# Tuning a nanobody against a DUF4286 family protein

The target is a DUF4286 family protein from unclassified Flavobacteriales, possibly just one domain of it: MIIYNVTVTLNENIHSRWVEWIRHEHIPEVLSTRLFKKAVLSRIISDKELTYAIAYYAENSSKLESYKKNYSNQLRQKSFEKFGDSALSFRTELEFIDEFVI

The starting nanobody: QVQLQESGGGSVQPGGSLTLSCAASGYTDDIKAMGWFRQAPGKENEGVAAIYLSDGYPTYADSVKGRFTISRDNAKDTVYLRMNSLKPEDTAIYYCASGRLGSLYPNLYDYWGQGTQVTVSS

The site is a mostly helical patch of the target made of E20, R23, H24, E25, P28, E29, L31 and S32, plus R34 in a loop. The nanobody meets it with its CDR2 and CDR3 loops. Numbering runs sequentially along each chain, with no antibody scheme.

Every structure and outcome here is a computed prediction, not a measurement. Each round swaps binder residues in the working design, the best so far, and is judged against it.

## Round 1: M34T and L108F

The binder's M34, in CDR1, has no steady target contact, while L108, in CDR3, rests against the target's P28, L31 and S32. The variant is expected to be a much weaker binder and is dropped. It has no reliable placement on the target. Phenylalanine may be too bulky here, but either swap could be responsible.

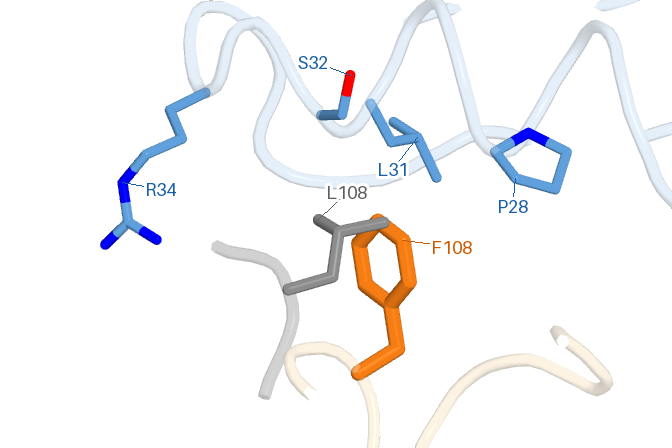
L108F beside target P28, L31, S32 and R34, with the old side chain gray, the new one orange and the target blue. Dashes in these pictures mark polar contacts in a single prediction; the description keeps to bonds found in a majority of the models.

## Round 2: S103V

S103, in CDR3, sits against the target's P28. With valine, the modelled interaction gets much weaker, so serine stays. No dependable complex emerges, perhaps because a branched side chain needs more room than the proline ring leaves.

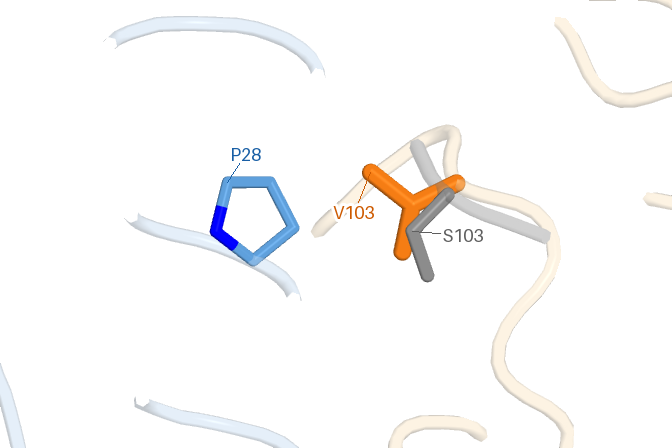
S103V next to target P28.

## Round 3: T28N and L108F

The binder's T28, in CDR1, makes no lasting contact, and L108 covers the target's P28, L31 and S32. This pair is expected to be a far weaker binder and is set aside. Its position on the target is uncertain. L108F is the common thread with round 1, though neither round isolates it.

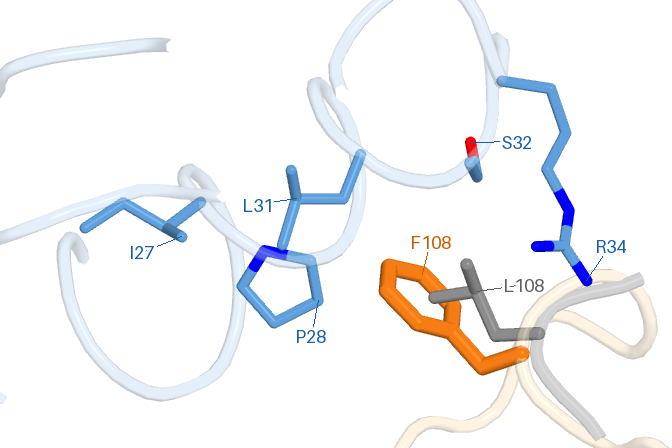
L108F, overlaid on the earlier pose, with target I27, P28, L31, S32 and R34.

## Round 4: L108V

Now L108 alone changes, at its contact with target P28, L31 and S32. The modelled interaction weakens sharply, and leucine remains. The variant finds no convincing fit. Valine is also hydrophobic, so leucine's length and shape probably matter.

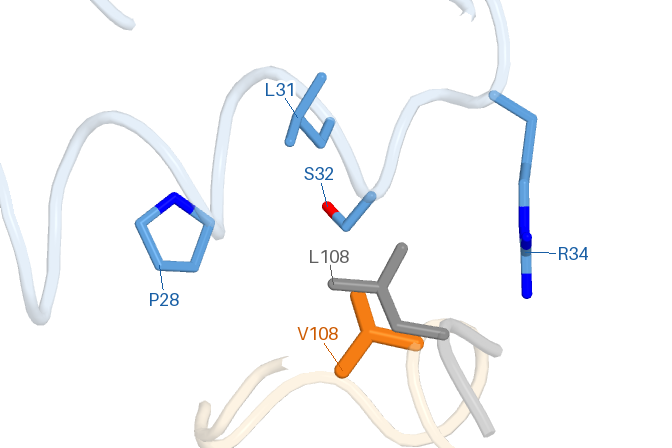
L108V near target P28, L31, S32 and R34.

## Round 5: Y105D and L108I

Y105, in CDR3, lies across target P28, E29 and S32, beside the patch L108 covers. The result is expected to be a much weaker binder, and neither swap is kept. No trustworthy arrangement appears. Aspartate removes a ring and may repel E29, while isoleucine branches differently from leucine; either could hurt.

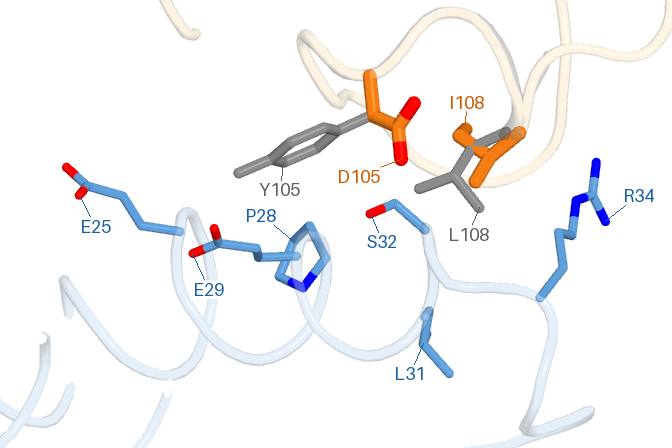
Y105D and L108I, overlaid on the earlier pose, with target E25, P28, E29, L31, S32 and R34.

## Round 6: N107Y

N107, in CDR3, hydrogen-bonds to the backbone of target S32, and its own backbone bonds to R34. Tyrosine makes the modelled interaction far weaker and is discarded. The complex becomes uncertain, plausibly because a large ring cannot reproduce the compact amide's bonding geometry.

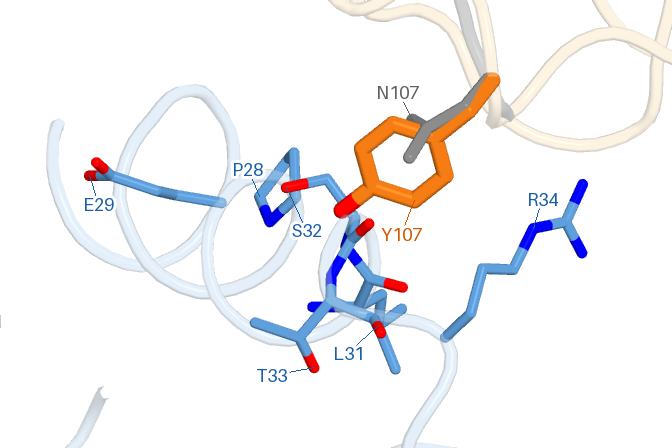
N107Y, overlaid on the earlier pose, with target P28, E29, L31, S32, T33 and R34.

## Round 7: N107V

The same asparagine, bonded to target S32 and R34, becomes valine. Again the design is expected to be a much weaker binder, so N107 stays. There is no reliable placement. Valine is small but has no side-chain hydrogen-bond donor, suggesting that polarity matters here.

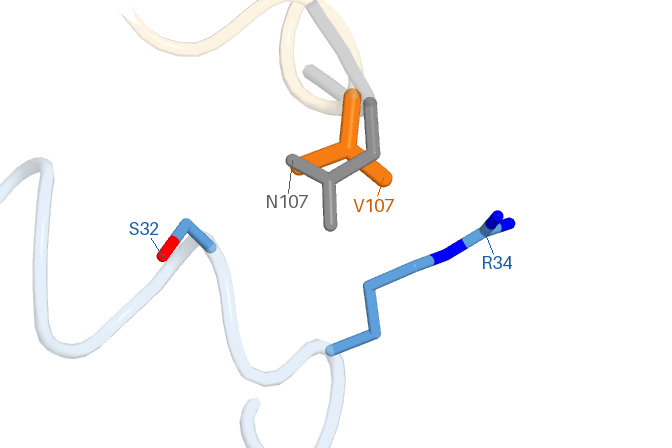
N107V beside target S32 and R34.

## Round 8: Y57W and N107L

Y57, in CDR2, hydrogen-bonds to target E20 and leans on H24, while N107 holds S32 and R34. The modelled interaction gets much weaker, and both swaps are dropped. The nanobody has no clear seat. Losing the tyrosine hydroxyl or the asparagine amide could each explain this.

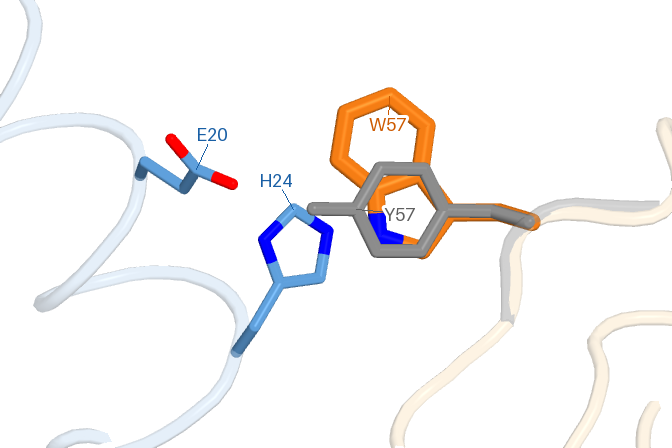
Y57W, overlaid on the earlier pose, with target E20 and H24.

## Round 9: Y57R and S103R

Y57 touches target E20 and H24, and S103 touches P28. With two arginines, the design is expected to be a far weaker binder, leaving the starting sequence in place. No credible complex forms. Arginine might pair with E20, but it could also crowd P28, and the two effects cannot be separated.

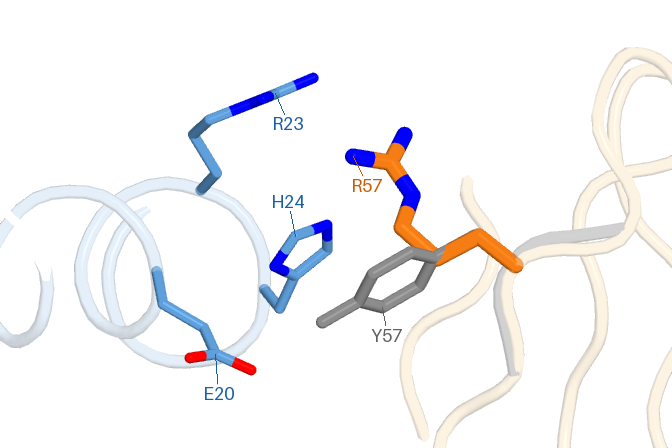
Y57R, overlaid on the earlier pose, with target E20, R23 and H24.

## Round 10: A33V

The binder's A33, in CDR1, has no steady contact with the target. The modelled interaction gets stronger, and A33V joins the working design.

Valine makes no steady contact either, but CDR2 gains three hydrogen bonds: Y52 to the backbone of target H24, D55 to H24, and Y57 to E25. The larger side chain may support the neighboring loop in a more suitable position.

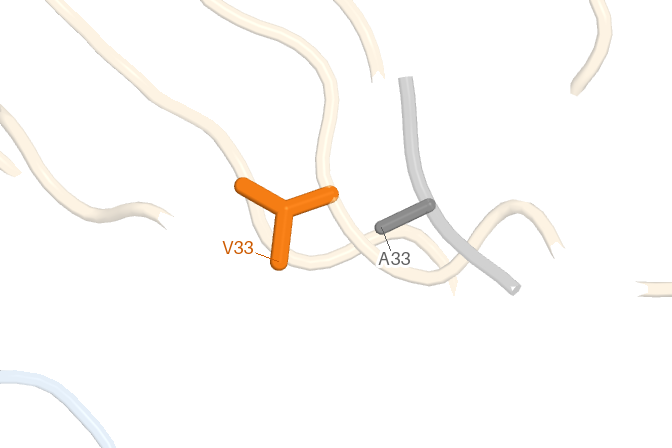
A33V, with no target residue close enough to draw.

## Round 11: N107H

N107 bonds to the target's S32 backbone and to R34. Histidine is expected to give a weaker binder, so it is not adopted. It keeps the S32 bond and touches S32 and R34, but the backbone bond to R34 is gone. A polar ring apparently mimics asparagine only in part.

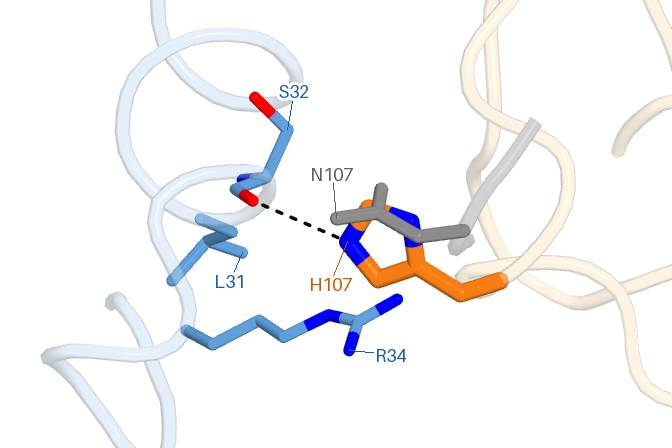
N107H near target L31, S32 and R34.

## Round 12: L101T and S103A

In CDR3, L101 rests on target P28 and L31, and S103 on P28. Together the swaps make the modelled interaction stronger, and both are carried forward.

T101 only grazes P28 and L31, while A103 stays against P28. N107 gains packing on target R34, and L108 on L31. Smaller side chains may let the loop settle closer, consistent with the trouble valine causes at 103, but neither swap can take the credit alone.

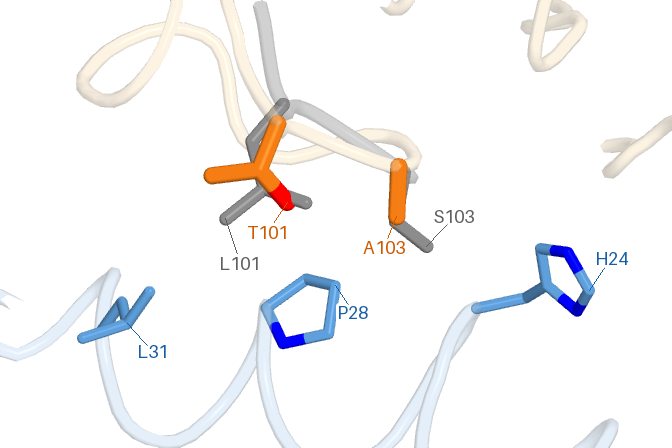
S103A and L101T with target H24, P28 and L31.

## Round 13: Y105F

Y105 spans target P28, E29 and S32. The modelled interaction is essentially unchanged, and the working design keeps tyrosine. Phenylalanine touches the same residues, suggesting that the ring does the work and the hydroxyl adds little.

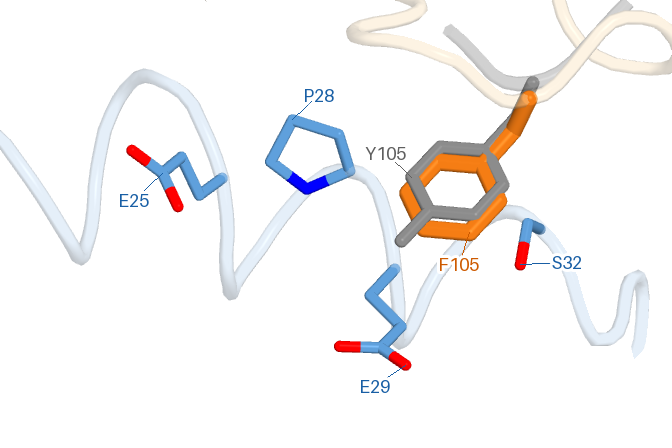
Y105F beside target E25, P28, E29 and S32.

## Round 14: Y52R

Y52, in CDR2, lies against target H24 and hydrogen-bonds to its backbone. The arginine variant is expected to be a much weaker binder and is dropped. Its placement is unreliable. A flexible, charged chain is probably a poor substitute for a ring that both packs and positions a hydroxyl.

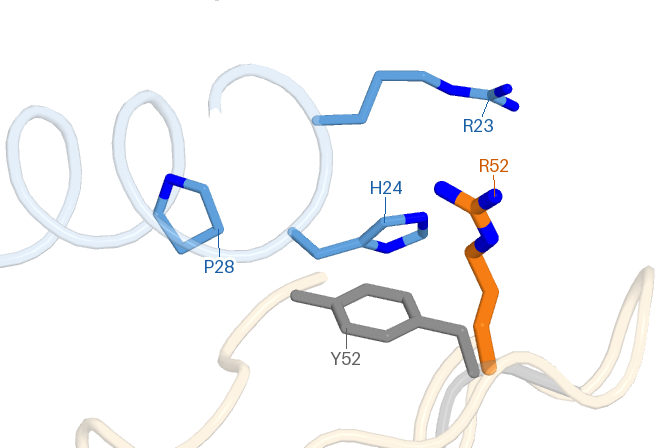
Y52R near target R23, H24 and P28.

## Round 15: Y57V and L108F

Y57 now rests on target E20 and H24, and L108 on P28, L31 and S32. The modelled interaction becomes far weaker, so neither swap stays. No dependable fit is found. Valine may be too short and phenylalanine too large, but their contributions are entangled.

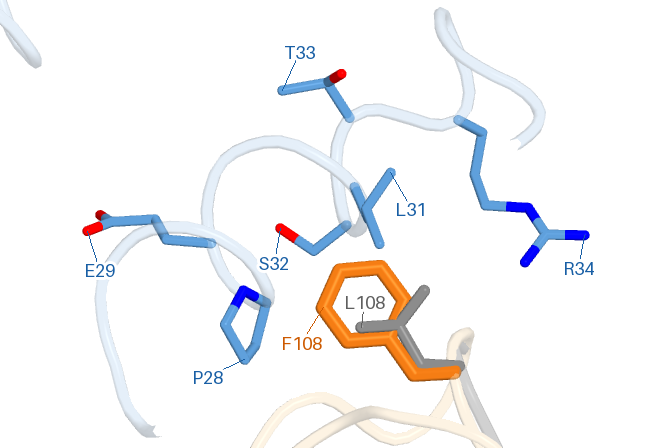
L108F, overlaid on the earlier pose, with target P28, E29, L31, S32, T33 and R34.

## Round 16: Y57Q

Here Y57 changes alone, at its contact with target E20 and H24. Glutamine is expected to make a much weaker binder, and tyrosine remains. Q57 touches only H24, and the binder's Y52 loses its bond to the H24 backbone. Tyrosine's size and shape seem to help hold CDR2 in position.

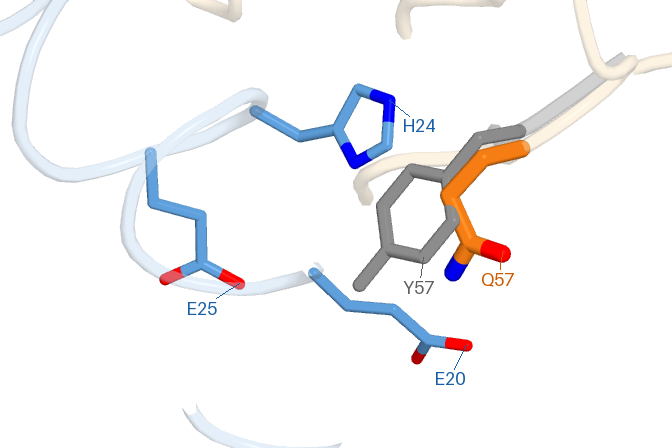
Y57Q with target E20, H24 and E25.

## Round 17: P58T

P58, in CDR2, makes no steady target contact. With threonine the modelled interaction gets stronger, and the swap is kept.

T58 has no steady contact either, but its neighbors gain some: Y57 packs against target E25, and T59 hydrogen-bonds to it. Removing proline's backbone constraint may let this stretch turn toward the glutamate.

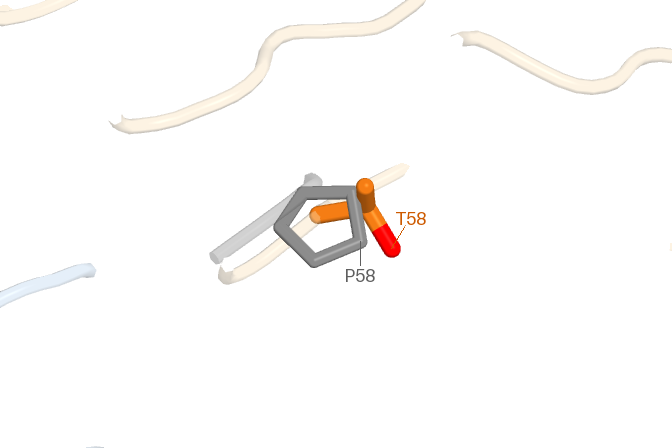
P58T, with no target residue close enough to draw.

## The final design

The best design overall carries A33V, P58T, L101T and S103A: QVQLQESGGGSVQPGGSLTLSCAASGYTDDIKVMGWFRQAPGKENEGVAAIYLSDGYTTYADSVKGRFTISRDNAKDTVYLRMNSLKPEDTAIYYCASGRTGALYPNLYDYWGQGTQVTVSS

It is expected to be a much stronger binder than the start, and its interface is confidently predicted.

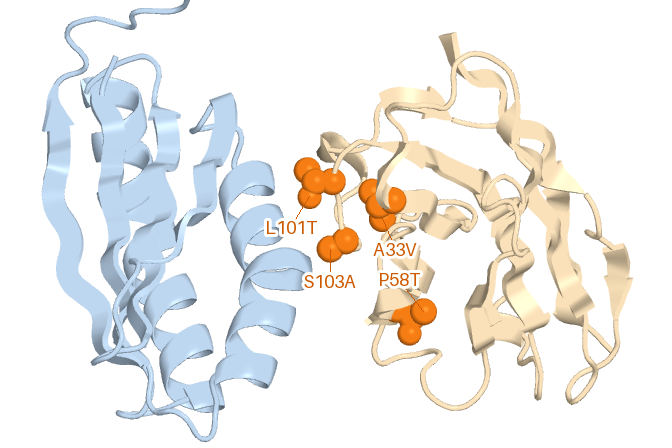
The final complex, with the target pale blue, the binder pale orange and the changed side chains as orange spheres.

## What this target wants

Around the target's E20, R23, H24 and E25, the predictions favor rings and polar partners from CDR2. Y52 and Y57 both lie against H24, D55 hydrogen-bonds to H24 and forms a salt bridge with R23, and Y57 and T59 bond to E25.

From target P28 to R34, they favor a closely fitted CDR3: a small residue at 103, a tyrosine or phenylalanine ring at 105, asparagine at 107 and leucine at 108. Threonine at 101 is favored in combination with A103. Behind the interface, the binder's V33 and T58 appear to help by positioning other residues.

The predictions argue against arginine at binder position 52, glutamine at 57, valine at 103 or 108, and tyrosine, valine or histidine at 107. L108F fares badly in every pairing, though it is never tested alone.